# Reshaping a minibinder against a bacterial acyl-CoA thioesterase

The target is a bacterial acyl-CoA thioesterase, a type of enzyme that cuts acyl groups from coenzyme A.

Target sequence: MAGSVETYRGVAYPWLCDSMGHMNTQFYAMLFDGAGFHFLAMIAPYSELAPRRLGWADVRQTTEYKHEVRGGSLLVITTRLLKVGTSSVTYLHEMRNAESGVLHSTSELVTVLFDLDARKAAPLDAAARARASTLLA

The starting minibinder has 73 residues: GINYIQISLFSPSPLPREEFRRRADEALEYLEERLSPEEFRRVAEKFKREAREMFEKYGDKITHFNFTFRRAV

Folding the sequences together gives this model.
Amino acid sequence: MAGSVETYRGVAYPWLCDSMGHMNTQFYAMLFDGAGFHFLAMIAPYSELAPRRLGWADVRQTTEYKHEVRGGSLLVITTRLLKVGTSSVTYLHEMRNAESGVLHSTSELVTVLFDLDARKAAPLDAAARARASTLLA
Amino acid sequence: GINYIQISLFSPSPLPREEFRRRADEALEYLEERLSPEEFRRVAEKFKREAREMFEKYGDKITHFNFTFRRAV
Repeated sequence: MAGSVETYRGVAYPWLCDSMGHMNTQFYAMLFDGAGFHFLAMIAPYSELAPRRLGWADVRQTTEYKHEVRGGSLLVITTRLLKVGTSSVTYLHEMRNAESGVLHSTSELVTVLFDLDARKAAPLDAAARARASTLLA
Repeated sequence: GINYIQISLFSPSPLPREEFRRRADEALEYLEERLSPEEFRRVAEKFKREAREMFEKYGDKITHFNFTFRRAV
């Protein structure tokens, strides 16, 4: 699918799971967070933002938990860009079992570029918008 | 399988009530596109009730709001 990129691949290790052998929801959040860092860097990496005193700030995250992840599962997260606003990007993570294809969970985020000194949203620059346009679903 | 939805709204600084309402409305639009009309009505009712309770307790100092909904079997 155009604009969809792999942002995580790994294993649901036993120590991420509860006594029934299912991955705890806090670790779904951890994996989505890492996927988000990788995805946002494709639009505007921190190496470009930090000198300008800019950063990414999440403003909404909506997560659906569809099928439990069992310990030992092989996981993949793919991410696609849904929308580019003046200061924001909206993107969707999908966590699937790498072997069966079962969709375990989805997480949609709205994230804004944030001016750390002014403490408010900052507009995406032309470079960020150009990169985002190549990822737009 | 499980069927569980979590919505989190965040702000680096406290949000005015009207800005929070706008973000909450956007989240509800997301849910309306994905849920049946009956399920959405129940979820929206619960969401709005919990948001009101949060503001009654903490006022306009809110920087985070979490909402969870589990679908019936």

The site centers on the target strand from A57 to Y65 and the loop that follows, K66 to E68, with T25, Y28, E108, F114 and R119 nearby. The binder's first strand pairs with that target strand, and its first helix lies alongside.

All structures and effects on binding here come from prediction, so treat them as informed guesses that nobody has measured. Each trial modifies the current lead, the best design so far.

## Trial 1: I5L + Q6S

Binder I5 grazes target T63 and E64, while Q6 pairs its backbone with T63 and hydrogen-bonds to Y65. What do leucine and serine do here?

Result: Predicted binding is essentially unchanged, and the starting design remains the lead. L5 rests against target E64, and S6 keeps the backbone pairing but loses the Y65 bond. The gain and loss may cancel, or both may be minor.

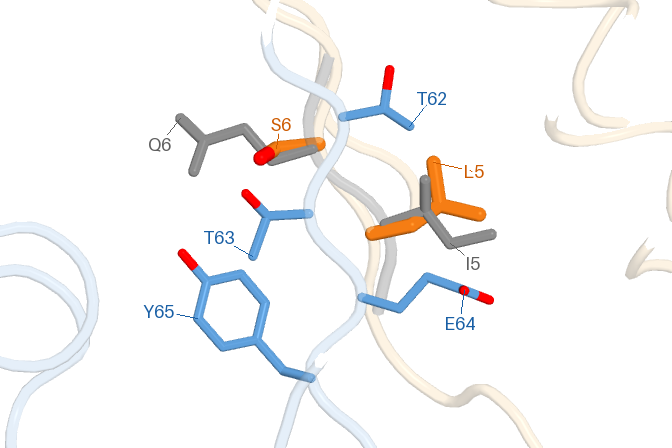
I5L + Q6S beside target T62 to Y65, with old side chains gray, new ones orange and target residues blue. In every panel, a dashed line is a polar contact in that particular model; a bond that most other predictions lack is treated as absent in the text.

## Trial 2: N3D + Q6N + L9F

Binder N3 brushes target Y65, Q6 bonds with T63 and Y65, and L9 leans on R60. How does the strand respond to changing all three?

Result: The variant scores far below the lead and is dropped. Its position on the target is too uncertain to read contacts or blame any one change.

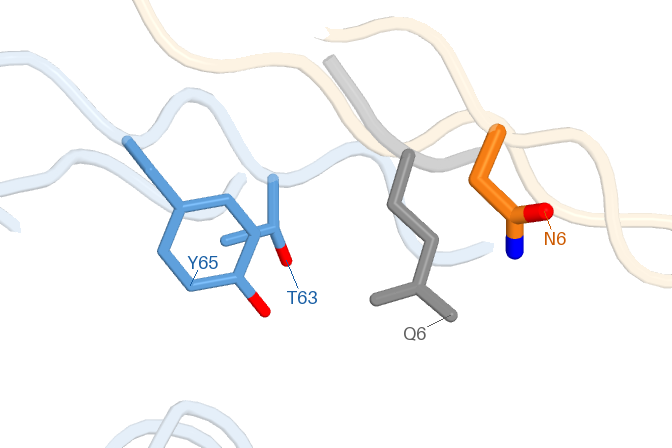
Q6N near target T63 and Y65, with the variant overlaid on the earlier design's pose.

## Trial 3: Y4L

Binder Y4 meets target Y65 through both backbone hydrogen bonding and packing. Does its ring matter?

Result: Predicted binding holds steady, so the lead keeps tyrosine. L4 makes both kinds of contact, suggesting that a nonaromatic, hydrophobic side chain is enough.

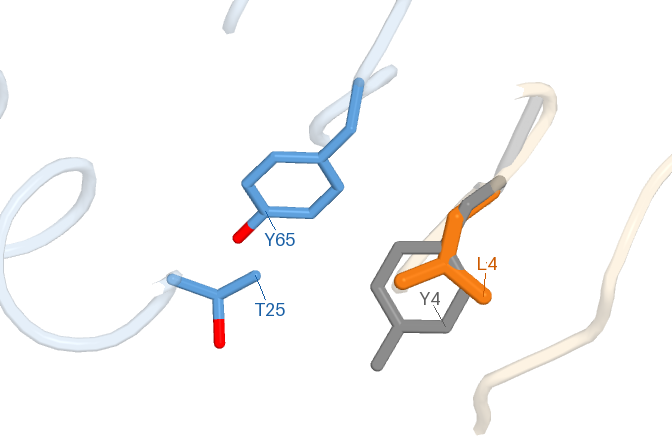
Y4L with target T25 and Y65.

## Trial 4: F10M

Binder F10 lies against target D58 and V59 and pairs with the V59 backbone. What happens with methionine?

Result: Predicted binding improves, and F10M enters the lead. M10 keeps those contacts and also reaches target R60. A flexible chain probably follows this surface better than a rigid ring.

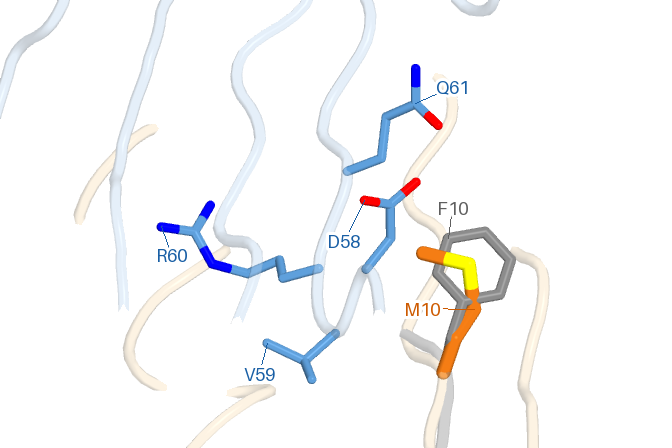
F10M along target D58 to Q61.

## Trial 5: S8Q

Binder S8 forms a backbone hydrogen bond with target Q61. Does a longer polar side chain make a difference?

Result: This variant scores above the current lead and replaces it. Q8 makes the same bond, but its neighbors shift: binder I5, I7 and M10 gain contact with target E64, T62 and Q61, respectively. Binder I2 leaves target Y28, and Y4 leaves T25. The benefit may be indirect, through how the strand sits.

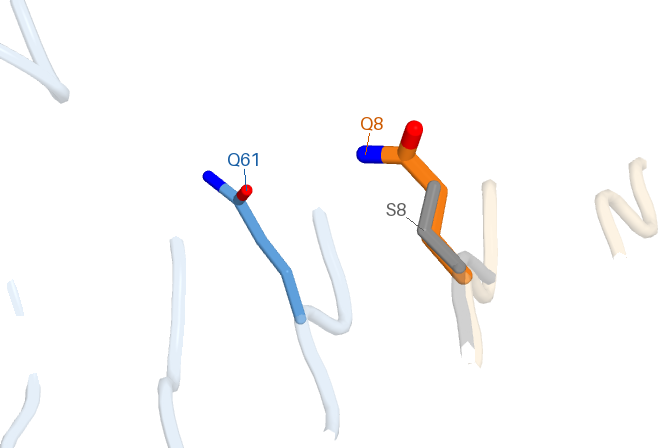
S8Q opposite target Q61.

## Trial 6: A72P

Binder A72 sits in a terminal loop without lasting target contact. What does a stiff proline do there?

Result: Predicted binding stays level, and alanine is retained. P72 also stays clear of the target, and the contacts gained and lost elsewhere have no evident net effect.

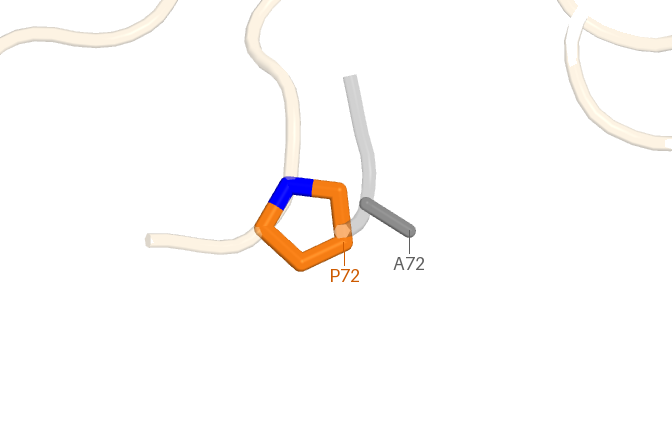
A72P, with no target residue close enough to draw.

## Trial 7: Y4N + I5V + Y30T

Binder Y4 and I5 lie against target Y65 and E64. Y30, on the helix, touches target T62 and E108 and hydrogen-bonds to E64. How do smaller residues fare?

Result: Predicted binding falls sharply, and the changes are discarded. No reliable bound arrangement emerges. Shrinking several side chains at once may remove too much packing, but their effects cannot be separated.

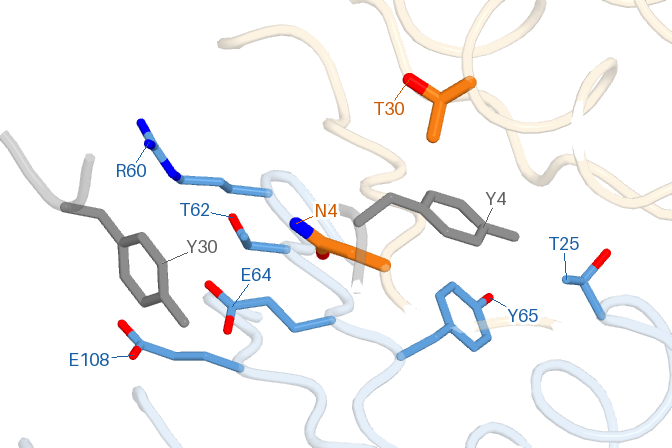
Y4N and Y30T with target T25, R60, T62, E64, Y65 and E108.

## Trial 8: I2L + L9V + A27G

Binder I2 touches target E68 and bonds to it through the backbone. L9 rests on target R60, which A27 just skims. What does this combination do?

Result: It scores below the lead and is set aside. L2 contacts target Y28, Y65 and E68 without that bond, V9 only grazes V59 and R60, and G27 remains marginal. Thinner packing at position 9 or a helix loosened by glycine could be responsible.

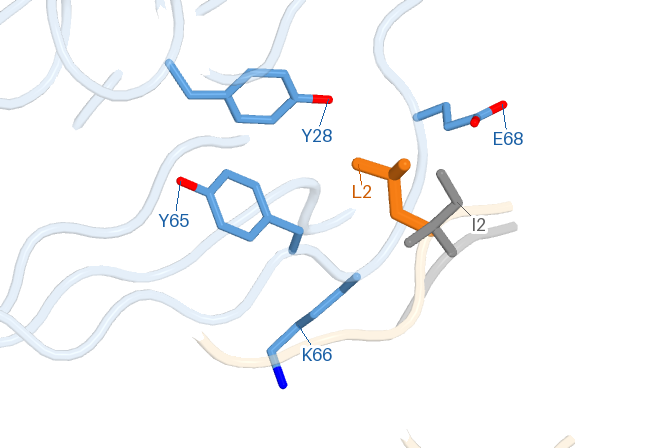
I2L among target Y28, Y65, K66 and E68.

## Trial 9: Y4M

Binder Y4 still pairs with and lies against target Y65. How does methionine compare?

Result: Predicted binding is unchanged, and Y4 stays. M4 preserves both interactions, although some packing shifts elsewhere. As with leucine, a sizable hydrophobic side chain seems sufficient.

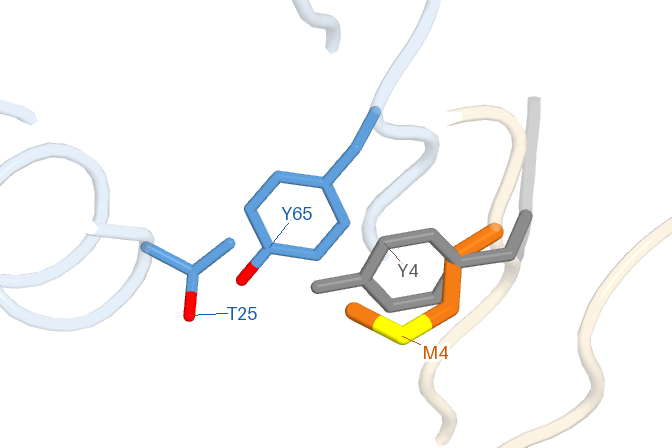
Y4M with target T25 and Y65.

## Trial 10: G1H + I2N + Y30N

Binder G1 hardly reaches target E68, I2 touches and bonds to it, and Y30 spans T62, E64 and E108. What comes of histidine and two asparagines?

Result: Predicted binding is improved, and all three join the lead. H1 makes a backbone hydrogen bond to target E68, while N2 lies along K66 to E68 and bonds to the E68 backbone. N30 hydrogen-bonds to target E108. Binder R34 moves its salt bridge from target E64 to E108 and gains contact with T62. Polar partners plausibly suit these acidic patches, though no single change can take the credit.

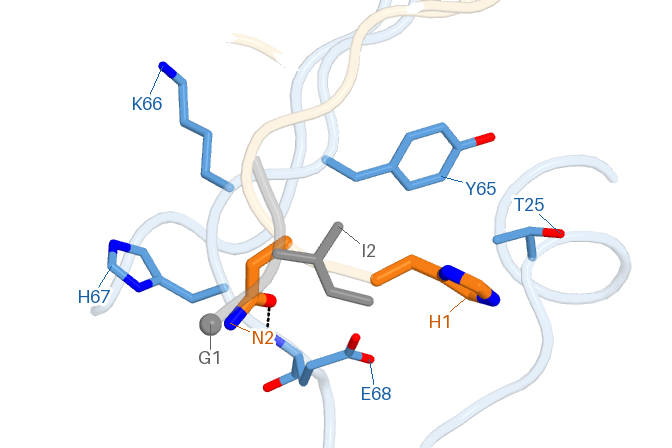
G1H and I2N near target T25 and Y65 to E68.

## Trial 11: N2L

Binder N2 follows target K66 to E68 and hydrogen-bonds to the E68 backbone. Does this position need to be polar?

Result: The variant scores level with the lead, which keeps N2. L2 touches target Y65 and E68, while binder N30 and R34 gain polar links to target T62 and E64. The asparagine's bond appears replaceable.

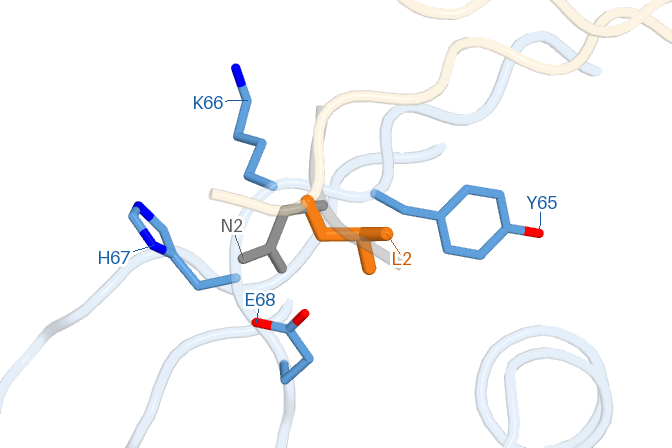
N2L beside target Y65 to E68.

## Trial 12: L9F

Binder L9 sits against target R60. What does phenylalanine do on its own?

Result: Predicted binding is reduced, so leucine stays. F9 still meets target R60, but binder M10 loses packing with target V59 and Q61, and R34 with T62. Despite some new contacts elsewhere, the ring seems to unsettle its neighbors.

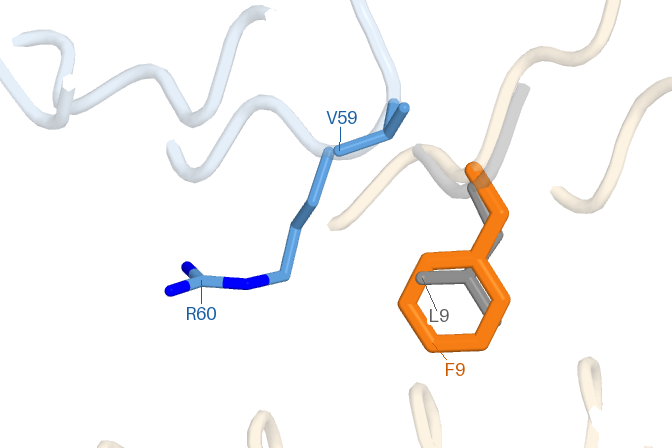
L9F next to target V59 and R60.

## Trial 13: Q8F + L9W

Binder Q8 pairs with the target Q61 backbone, and L9 touches R60. How do adjacent aromatics fare?

Result: The pair scores far below the lead and is abandoned, with no dependable placement on the target. Crowding at position 9 would fit the previous trial, but Q8F may also contribute.

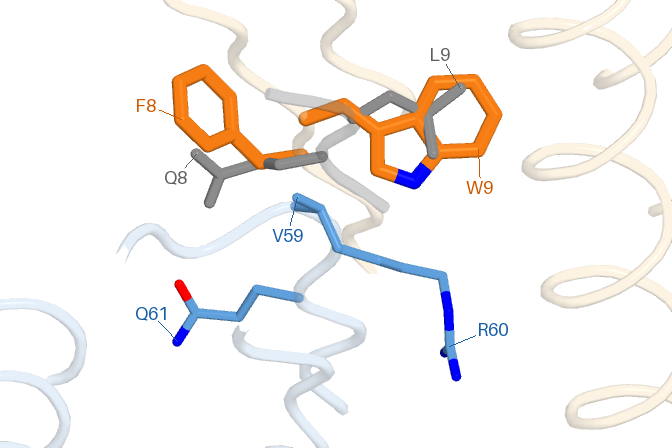
Q8F + L9W near target V59, R60 and Q61.

## Trial 14: S13T

Binder S13, in the loop after the strand, only brushes target F114 and R119. Does an extra methyl group matter?

Result: Predicted binding is much the same, and serine remains. T13 settles against target R119, apparently too peripheral a contact to count.

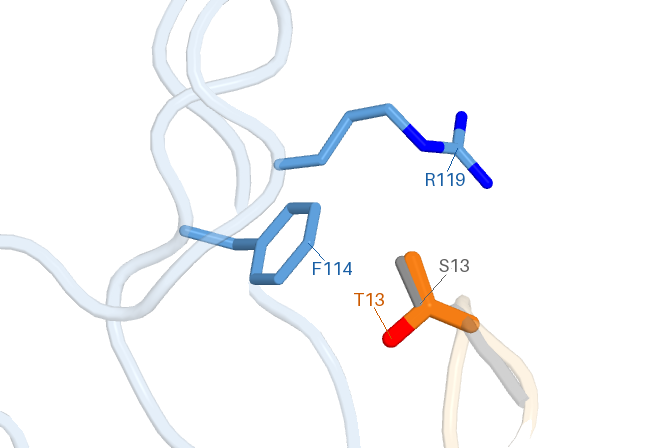
S13T with target F114 and R119.

## Trial 15: S13F

What about replacing the same S13, with its faint contacts, by a large ring?

Result: The lead stands, as predicted binding is unchanged. F13 reaches both target F114 and R119, a reminder that added contact need not bring a benefit.

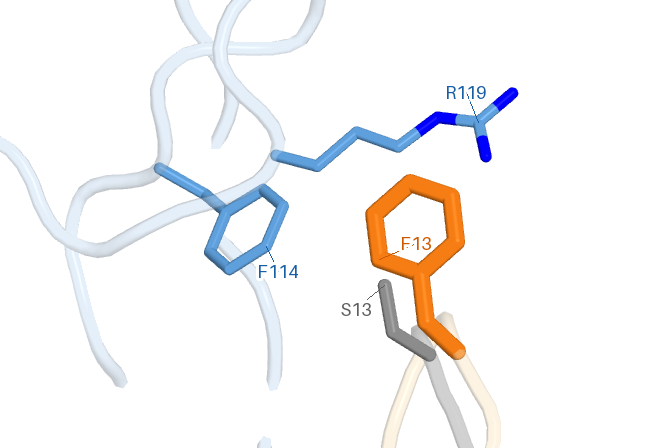
S13F with target F114 and R119.

## Trial 16: P12E + E26Y

Binder P12 nestles against target A57 and F114, with a backbone hydrogen bond to R119. E26 skims target R60. What do glutamate and tyrosine do?

Result: Predicted binding declines, and neither is kept. The contacts at both positions persist and explain little, though binder R34 leaves target T62. Losing proline's rigidity, or burying a charge beside target F114, may be costly.

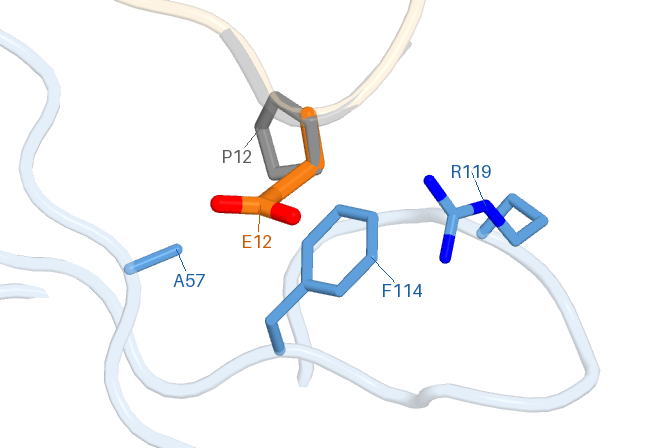
P12E near target A57, F114 and R119.

## Trial 17: N2M + I5V

Binder N2 runs along target K66 to E68, and I5 touches E64. How do methionine and valine compare?

Result: The pair scores above the lead, and both are carried forward. M2 spans target Y65 to E68 and bonds backbone to backbone with K66, which may extend the strand pairing. V5 keeps its contact, and binder R34 regains a salt bridge with target E64. Neither change is tested alone.

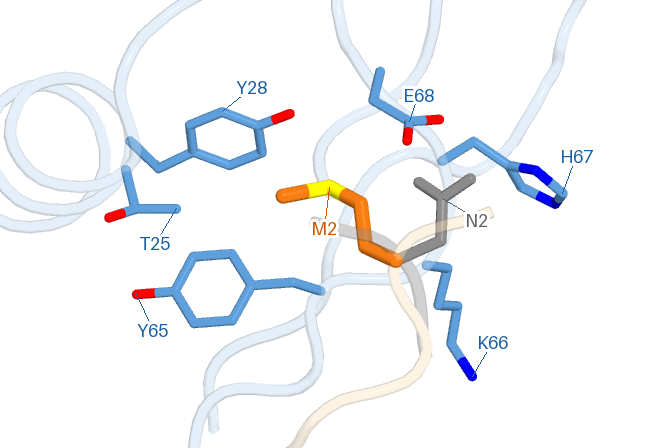
N2M with target T25, Y28 and Y65 to E68.

## Trial 18: S13V + R23M

Binder S13 grazes target R119, and R23 leans on V59. What happens when both become hydrophobic?

Result: Predicted binding neither rises nor falls appreciably, leaving the lead in place. V13 contacts target R119 and M23 still meets V59, while binder M2 loses its backbone bond to target K66. The charge at position 23 seems dispensable.

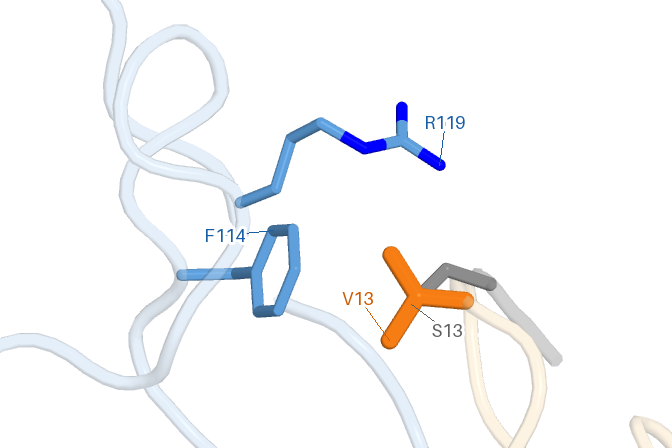
S13V beside target F114 and R119.

## Trial 19: R23Y

Binder R23 reaches from the helix to target V59. How does tyrosine do in its place?

Result: It scores below the lead, so arginine stays. Y23 keeps the contact and binder N30 gains target R60, but M2 loses target K66 and R34 loses T62. A rigid ring may shift the binder where flexible arginine or methionine fits.

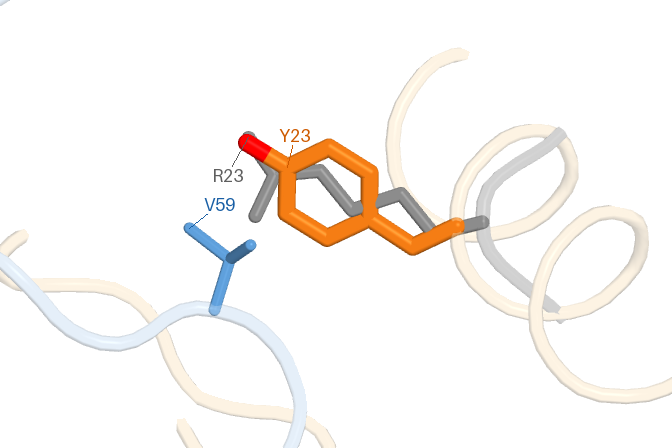
R23Y against target V59.

## The final design

The best design comes from trial 17 and scores far above the start, with a confidently predicted interface. It carries G1H + I2M + I5V + S8Q + F10M + Y30N.

Final sequence: HMNYVQIQLMSPSPLPREEFRRRADEALENLEERLSPEEFRRVAEKFKREAREMFEKYGDKITHFNFTFRRAV

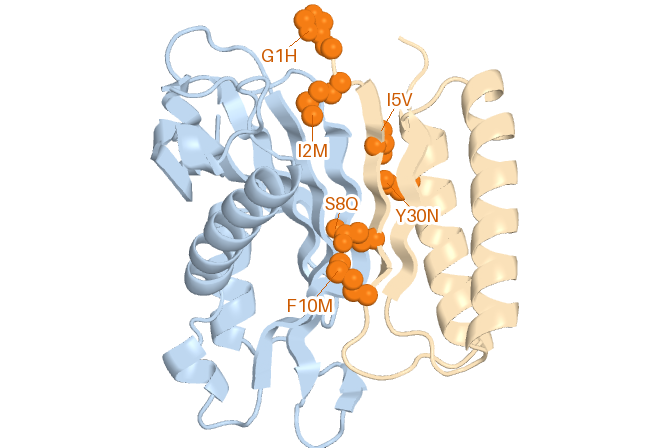
The final complex, with the target pale blue, the binder pale orange and side chains that differ from the start as orange spheres.

## What this target wants

The predictions favor a binder strand whose backbone pairs with target V59, Q61, T63 and Y65, extending to K66. On the binder, they prefer methionine at 10, glutamine at 8 and leucine at 9. Position 4 accepts tyrosine, leucine or methionine against target Y65. Methionine at 2 does well together with valine at 5.

Beyond the strand, the favored design keeps binder P12 against target A57 and F114, and a flexible side chain at 23 against target V59. Binder N30 and R34 offer polar partners to target E108, while R34 and R71 form salt bridges with target E64.

The predictions argue against aromatics at binder position 9, tyrosine at 23, and shrinking positions 4, 5 and 30 together. Extra bulk at position 13 brings no predicted gain.